Side-chain swaps in a minibinder against a phage tail protein

The target was a phage tail protein from Pseudomonadota, possibly a single domain of it.

Target sequence: MSAMLRIQDGTAVEVVEMPSGVAPEALYTPEFRATLVPKGGAEVGYVLDDKGKLIPPPEPEAGPAPVVDVTRAQAKIALHRAGYLDQVKVLVEEEGGEVAIWFAEANMWQRANPHVETLGAALGLSAAQIDDLFRLAAQIQA

The site lay near the target's N-terminus, where a strand runs into a loop and then a short helical stretch. A 77-residue minibinder met it with two helices and the loop between them.

Starting binder: SSREEFLRQLRELFEWYRRNPDQIPQREQLPPVRDPREAETPEERGAAYIALFAHLIVDGISLTEAYREVVREILAA

Predicted starting complex, target first:
């Protein structure tokens, strides 16, 4: 009795157990037998590495975290860590009006707020860079 | 004798499939059926009986009926 793994496209997809006392060629085509390797300690789902060894499959990478609204303190600390806070303060002071009130008084900074777009554009930041700043801010305890 | 060996192989496989029906091959995995009377060696003839047995099962014959049919073929030779 021997357990084999059938390999398909570099992945172990099923277990095939060979009955004792019967030649494998009586039951299986050469093409099918060529797909079989000894199971050993491997399992279904294992993948071949560059050296032909079966290893556990890599865990899937998580996608980027969703962008969420952040507190004023989180946002300002993120801007400080990224090196933009002093420049933002100057830009806000020069713009005045509603953006200055928002910058000083808003308890939450929302990604969709038009003032975020205004400041991002003034800093030369892409939408993806702004998203990344919000992701950074969300990690800050504040 | 060769006949006794064929019957032993067949019985062992029959009992194996009875305990492990998930291990019965799929039709696409099976080699072609070959006439056991045309085999050149006892090894080839035994393989032909085993292949015949597996083919009967995948064609829908019960495990027990397939076993008995191949036993009849072995004894008739």
């Amino acid at each position: 009795m021997s357990a084999m793994l059938r390999i398909q496209d570099g992945t172990a997809v099923e277990v095939v157990e060979m009955p004792s006392g019967v030649a494998p060629e009586a039951l299986y085509t050469p093409e099918f037998r060529a797909t079989l390797v000894p199971k050993g300690g491997a399992e279904v789902g294992y993948v071949l590495d560059d050296k032909g060894k079966l290893i556990p499959p890599p865990e899937p990478e998580a996608g980027p975290a969703p962008v969420v609204d952040v507190t004023r303190a989180q946002a300002k600390i993120a801007l400080h860590r990224a090196g933009y806070l002093d420049q933002v303060k100057v830009l806000v002071e020069e713009e005045g009006g509603e953006v200055a009130i928002w910058f000083a008084e808003a308890n939450m900074w929302q990604r969709a707020n038009p003032h975020v777009e205004t400041l991002g554009a003034a800093l030369g930041l892409s939408a993806a860079q702004i998203d990344d700043l919000f992701r950074l801010a969300a990690q800050i305890q504040a | 004798s060769s006949r006794e060996e064929f019957l032993r192989q067949l019985r062992e496989l029959f009992e194996w499939y009875r305990r492990n029906p998930d291990q019965i091959p799929q039709r696409e995995q099976l080699p072609p059926v070959r006439d056991p009377r045309e085999a050149e060696t006892p090894e080839e003839r035994g393989a032909a009986y085993i292949a015949l047995f597996a083919h009967l099962i995948v064609d829908g014959i019960s495990l027990t009926e397939a076993y008995r049919e191949v036993v009849r073929e072995i004894l008739a030779a």

Every structure and binding outcome here was computed, and none was measured. Each mutant was made from the working design, the best binder up to that point, and compared with it.

Mutant 1. The swap was A to N at position 51, in the binder's second helix, where alanine only grazed target A26. Predicted affinity came out ahead of the starting design's. The asparagine formed a hydrogen bond to the backbone of A26, which a methyl group cannot do. That bond probably outweighed the packing lost between binder L13 and target L27, and between binder A47 and target A26. This mutant became the working design.

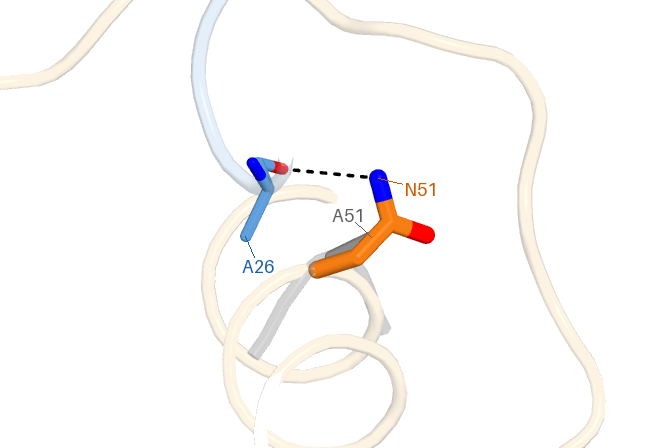
A to N at position 51 beside target A26, with the old side chain gray, the new one orange and the target's residues blue. Here and below, any dashes link polar atoms that lie close in one sampled model; a bond that most other predictions lack is treated as absent in the text.

Mutant 2. The swaps were L to W at position 13, in the first helix, and I to M at position 50, in the second. The leucine lay against target P19, and the isoleucine against target V22, A26 and L27. Modelled binding was far worse than that of the working design. No reliable complex emerged. A bulky indole or a more flexible methionine may have spoiled the hydrophobic fit, but their effects could not be separated.

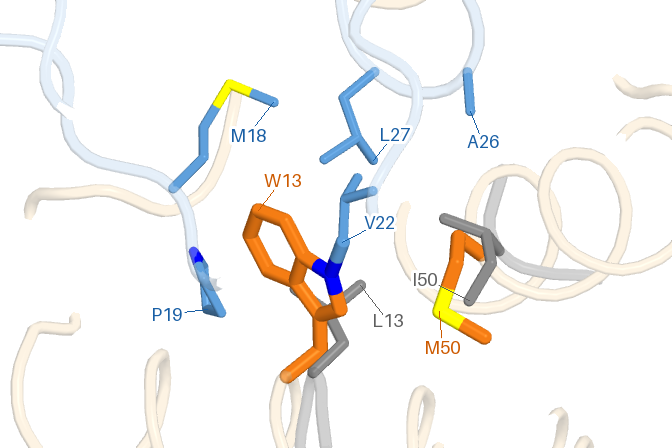
L to W at position 13 and I to M at position 50, with target M18, P19, V22, A26 and L27.

Mutant 3. Two swaps fell in the binder's loop: P to Q at position 25 and L to F at position 30. The proline rested on target L27 and Y28, and the leucine on L27. Together they sharply reduced predicted binding, and the binder could not be placed with confidence. Losing proline's rigidity, crowding the loop with a ring, or both could have been responsible.

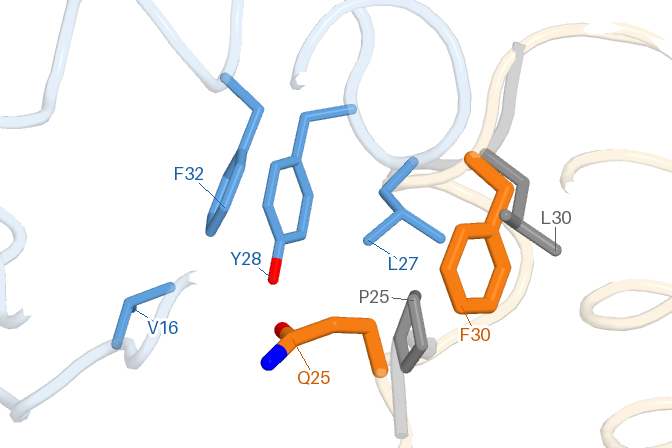
P to Q at position 25 and L to F at position 30, with target V16, L27, Y28 and F32.

Mutant 4. R to E at position 34 reversed the charge of a loop residue that just brushed target A26. Computed binding held steady. The glutamate found no lasting partner on the target, suggesting that charge mattered little at this edge of the interface. The working design kept its arginine.

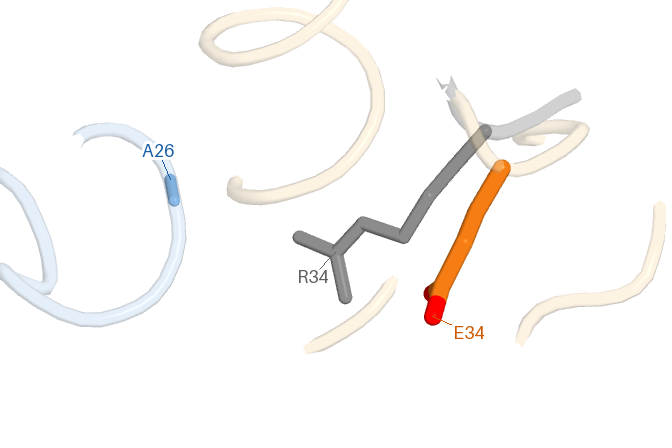
R to E at position 34, near target A26.

Mutant 5. P to I at position 25 replaced only the loop proline that lay on target L27 and Y28. Predicted affinity came out far behind the working design's. Yet isoleucine touched the same residues, while binder L13 gained contact with target L27 and binder P31 with target T29. The contacts therefore did not explain the loss. Proline's ring restricts the backbone, and it may have held the loop in a shape suited to binding.

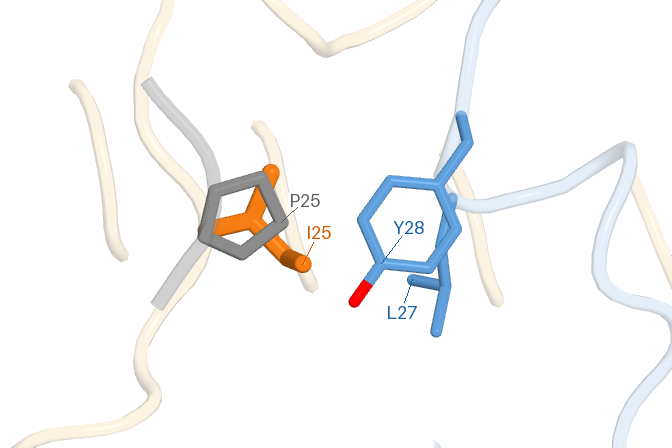
P to I at position 25, with target L27 and Y28.

Mutant 6. R to Q at position 34 put a neutral amide in place of the arginine that skimmed target A26. Expected binding was on par with the working design's. Glutamine made no persistent target contact, and binder Q23 lost its packing against target E17. The positive charge again appeared dispensable, and the swap was not kept.

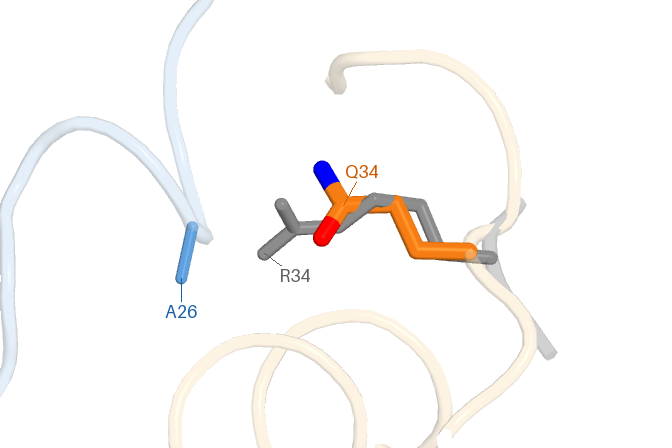
R to Q at position 34, near target A26.

Mutant 7. The loop received Q to R at position 23 and Q to G at position 29. Binder Q23 lay along target E17 and hydrogen-bonded to its backbone. Binder Q29 leaned on target Y28 and F32 and made a main-chain hydrogen bond with target T29. The pair cut predicted binding severely, leaving no trustworthy arrangement of the complex. Glycine removes side-chain packing and loosens a backbone, while arginine may not reproduce an amide's bonding geometry. Either could have done the damage.

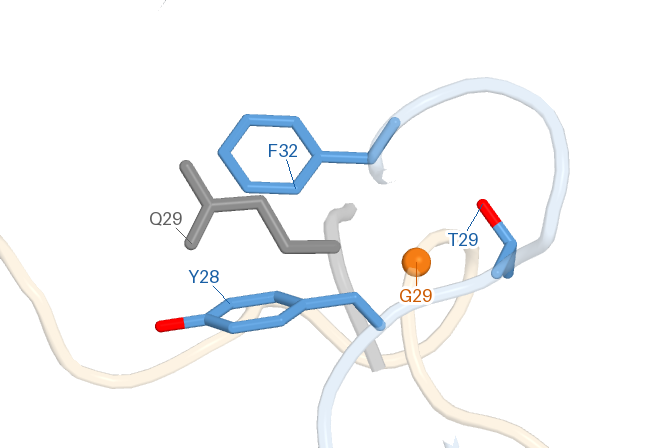
Q to G at position 29, with target Y28, T29 and F32.

Mutant 8. The swap was P to E at position 31, where the loop proline sat against target A26, L27 and Y28. Modelled binding was essentially unchanged. Glutamate, which has the backbone NH that proline lacks, made a main-chain hydrogen bond with target L27 and touched L27, Y28 and T29. Binder W16 and Q23 gained bonds to the target's backbone, but binder Q23, P25 and I50 each lost some packing. Gains and losses seemed to cancel, and the proline stayed.

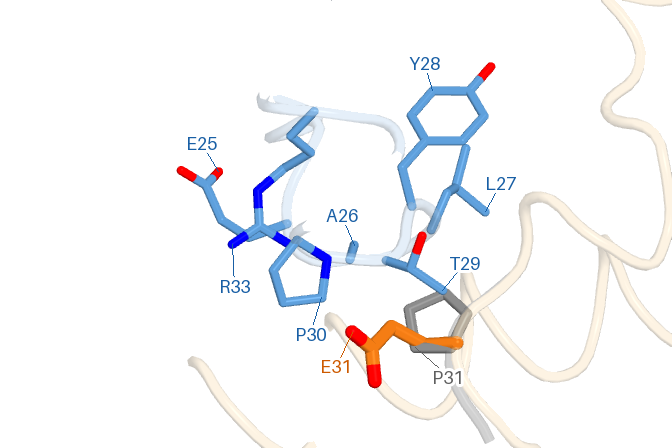
P to E at position 31, with target E25 through P30 and R33.

Mutant 9. E to M at position 28 changed a loop residue in glancing contact with target T29. Predicted affinity came out even with the working design's. Methionine's contact with T29 was just as faint, so its hydrophobic side chain probably had little to bury itself against. It was not adopted.

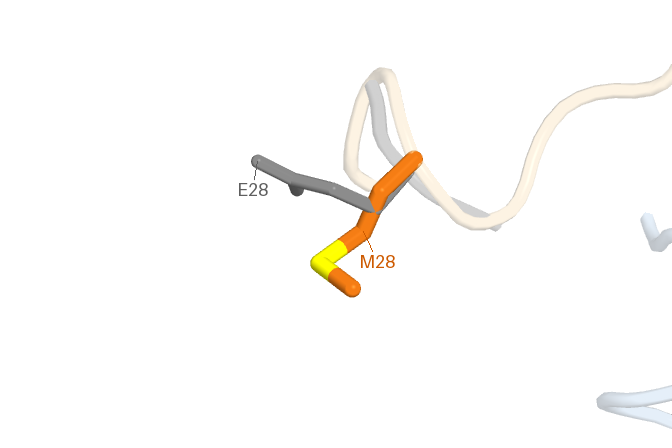
E to M at position 28, with no target residue close enough to be drawn.

Mutant 10. The swap was W to S at position 16, in the first helix, where tryptophan covered target M1, E17 and P19. Computed binding was about the same as before. Serine hydrogen-bonded to target E17, binder R8 bonded to the backbone of target S20, and binder Q9 settled against target P19 and V22. Meanwhile, binder Q23, P25 and Q29 lost some packing. The rearranged contacts apparently made up for the missing ring, but the working design stood.

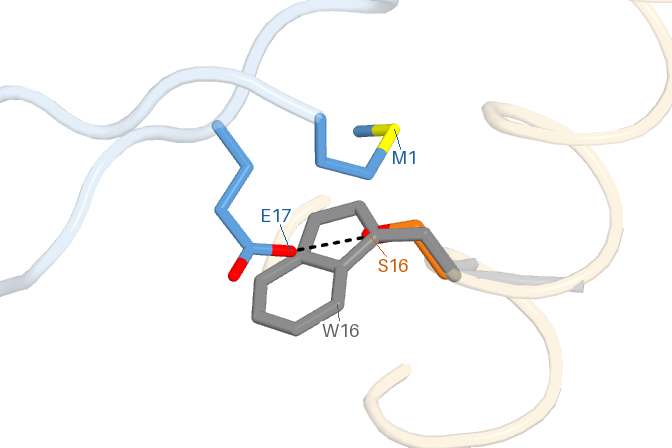
W to S at position 16, with the old binder laid onto the new pose and target M1 and E17 drawn.

Mutant 11. R to K at position 34 kept the positive charge of the loop residue that grazed target A26. It did essentially nothing to predicted binding and was set aside. Like glutamate and glutamine, lysine had no stable target contact, consistent with a position that contributed little.

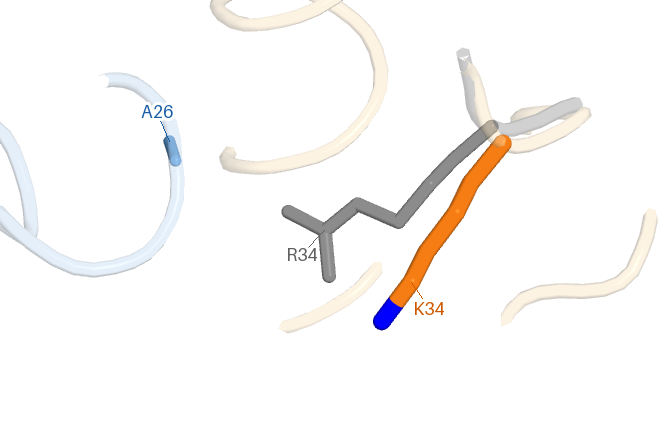
R to K at position 34, near target A26.

Mutant 12. P to D at position 25 was paired with I to V at position 50. The proline contacted target L27 and Y28, and the isoleucine target V22, A26 and L27. Modelled binding deteriorated greatly. Valine kept the isoleucine's partners, but aspartate lost steady contact, and binder Q23 let go of target E17. New bonds from binder R8 and Q9 to the target's backbone did not compensate. Given mutant 5, losing the proline was the likelier cause, although valine was not tested alone.

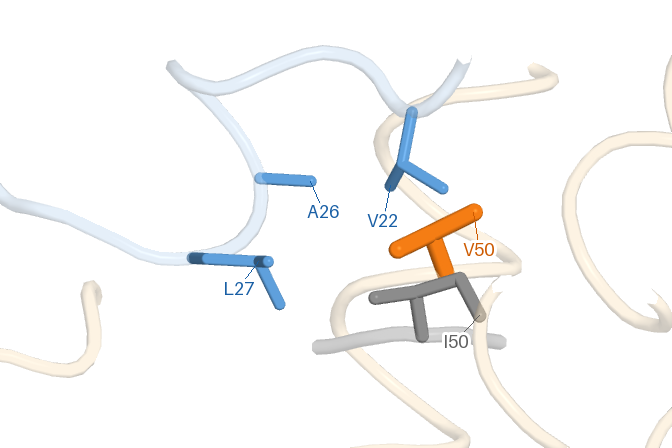
I to V at position 50, with target V22, A26 and L27.

Mutant 13. The swaps were L to F at position 13 and A to L at position 54, one in each helix. The leucine touched target P19, and the alanine scarcely reached target L27. Predicted affinity came out behind the working design's. Phenylalanine spread over target P19, V22 and L27, while L54 remained marginal. However, binder I50 lost target V22 and A26, and binder P25 lost target L27. The added bulk, from either swap, may have displaced neighbours that already fitted well.

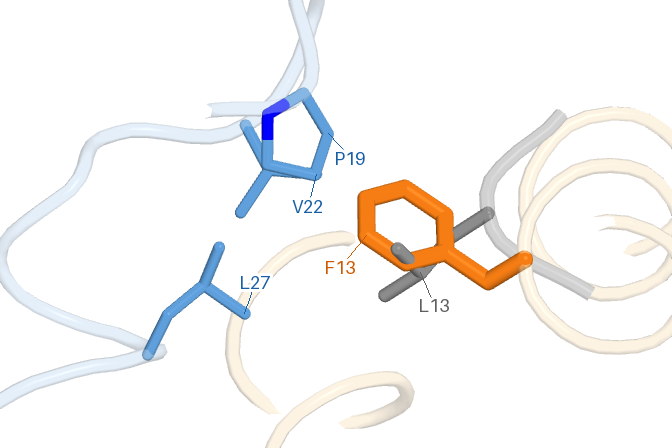
L to F at position 13, with target P19, V22 and L27.

Mutant 14. The swap was Y to E at position 17, a first-helix residue in light contact with target L27. Expected binding was far worse than the working design's, and no dependable complex was found. So small a contact could hardly explain this. The aromatic ring may have supported the binder's own structure, or a negative charge may have been unwelcome beside the target's leucine.

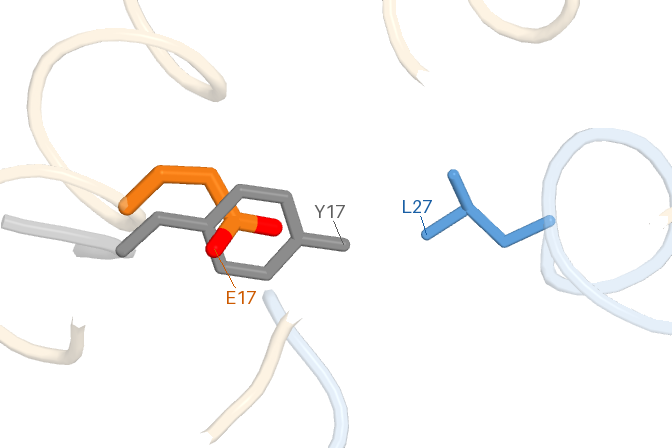
Y to E at binder position 17, near target L27.

Mutant 15. W to F at position 16 came with L to V at position 30. The tryptophan lay over target M1, E17 and P19, and the loop leucine against target L27. The pair improved predicted binding. Phenylalanine kept the tryptophan's partners, while valine only skimmed target L27 and T29. Binder Q23 gained a hydrogen bond to the backbone of target V15 and contact with V16, and binder R34 bonded to the backbone of target E25, though binder P25 lost target L27. Smaller side chains may have let the loop settle better, but neither swap could be credited alone. Both entered the working design.

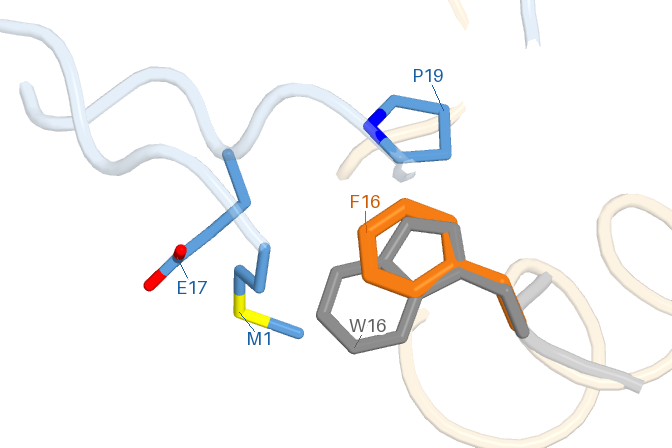
W to F at position 16, with target M1, E17 and P19.

Mutant 16. The swap was Q to R at position 29, the loop residue that rested on target Y28 and F32 and bonded main chain to main chain with target T29. Computed binding improved over the working design's. Arginine preserved those contacts and added a salt bridge with target E14. That attraction presumably outweighed repulsion from the nearby target R6. The arginine was carried forward.

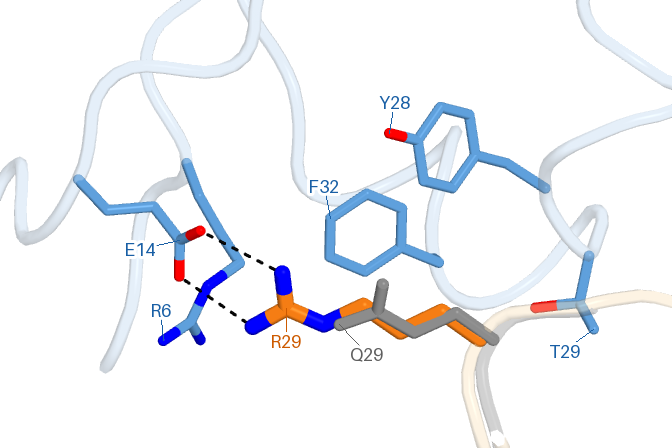
Q to R at position 29, with target R6, E14, Y28, T29 and F32.

Mutant 17. The swaps were Y to W at position 17, in the first helix, and A to I at position 47, in the second. The old residues made only slight contact, with target L27 and A26 respectively. Predicted affinity came out even. Tryptophan pressed against target L27, and isoleucine against target A23, E25 and A26. Unlike glutamate, another aromatic residue seemed acceptable at position 17, but the extra contact brought no clear benefit and neither swap was kept.

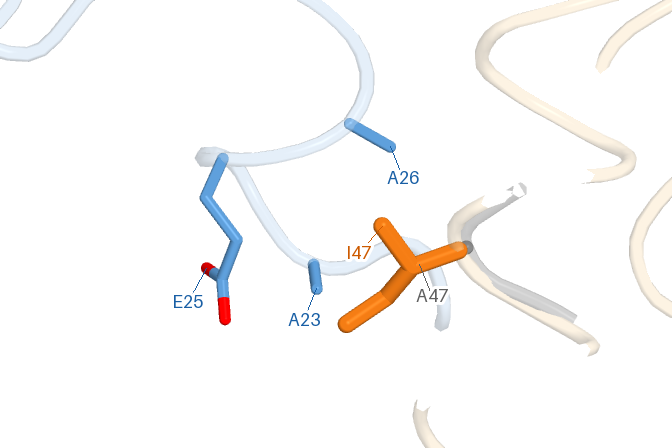
A to I at position 47, with target A23, E25 and A26.

Mutant 18. S to L at position 2 altered the start of the first helix, where serine had no regular contact with the target. Modelled binding was on par with the working design's. Leucine was equally uninvolved, probably being too far from the site to matter, and the serine stayed.

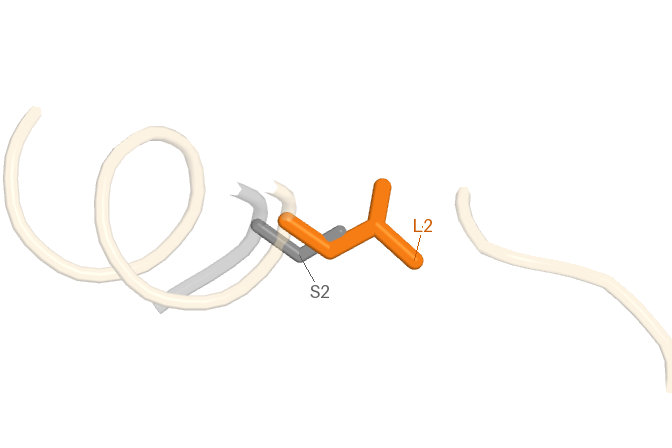
S to L at position 2, with no target residue close enough to be drawn.

Mutant 19. A to I at position 47 was made alone, replacing the alanine that brushed target A26. It left predicted binding essentially unchanged and was not kept. Isoleucine again met target A23, E25 and A26, so the contacts did not explain the lack of gain. This partly polar surface may have offered little reward for burial.

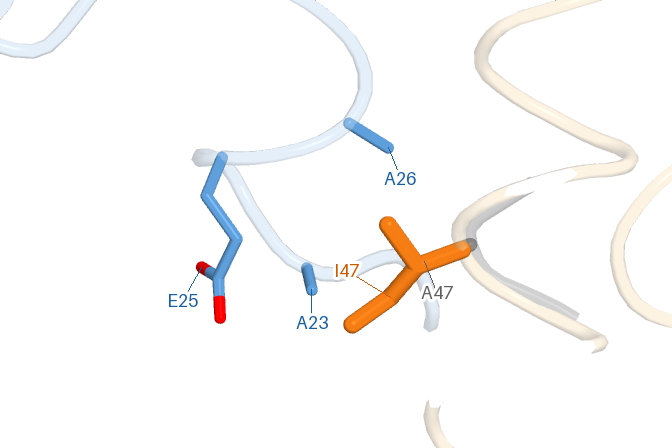
A to I at position 47 on its own, with target A23, E25 and A26.

The best design overall was mutant 16, which carried W to F at position 16, Q to R at position 29, L to V at position 30 and A to N at position 51. Its predicted binding was far better than the starting design's, and its interface was modelled with confidence.

Final binder: SSREEFLRQLRELFEFYRRNPDQIPQRERVPPVRDPREAETPEERGAAYINLFAHLIVDGISLTEAYREVVREILAA

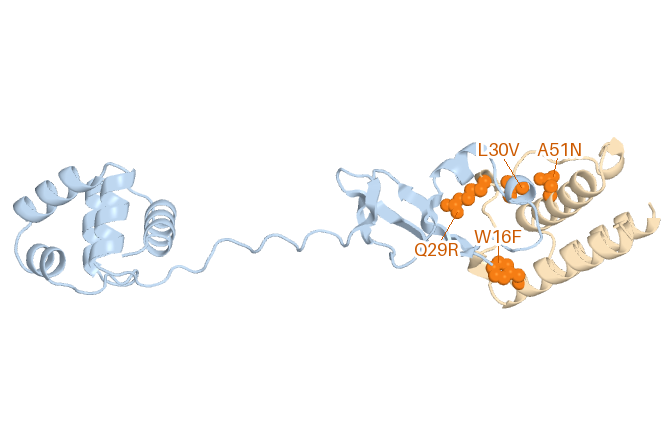
The whole final complex, with the target pale blue, the binder pale orange and the side chains that differ from the start as orange spheres.

The predictions favored moderately sized hydrophobic side chains over the target's P19, V22, A26 and L27, supplied by binder L13 and I50. Phenylalanine at position 16 covered target M1, E17 and P19, and was favored together with valine at position 30. In the loop, proline at position 25 lay on target Y28 and suited the site better than any replacement tried, while binder P31 could give way to glutamate.

Around that core, the models favored polar groups with definite partners: binder N51 for the backbone of target A26, and binder Q23 for the backbone of target V15 and E17. Binder Q9 also bonded to the backbone of target G21 in the final model. Position 29 did best with arginine, long enough to lie on target Y28 and F32 and charged to pair with target E14.

The predictions argued against removing the proline at position 25 or putting glutamate in place of the aromatic residue at position 17. With less certainty, because the swaps came in pairs, they also disfavored large rings at position 13 and combining arginine at position 23 with glycine at position 29. The swaps tried at positions 2, 28, 34 and 47 offered no predicted gain, even where they added contact.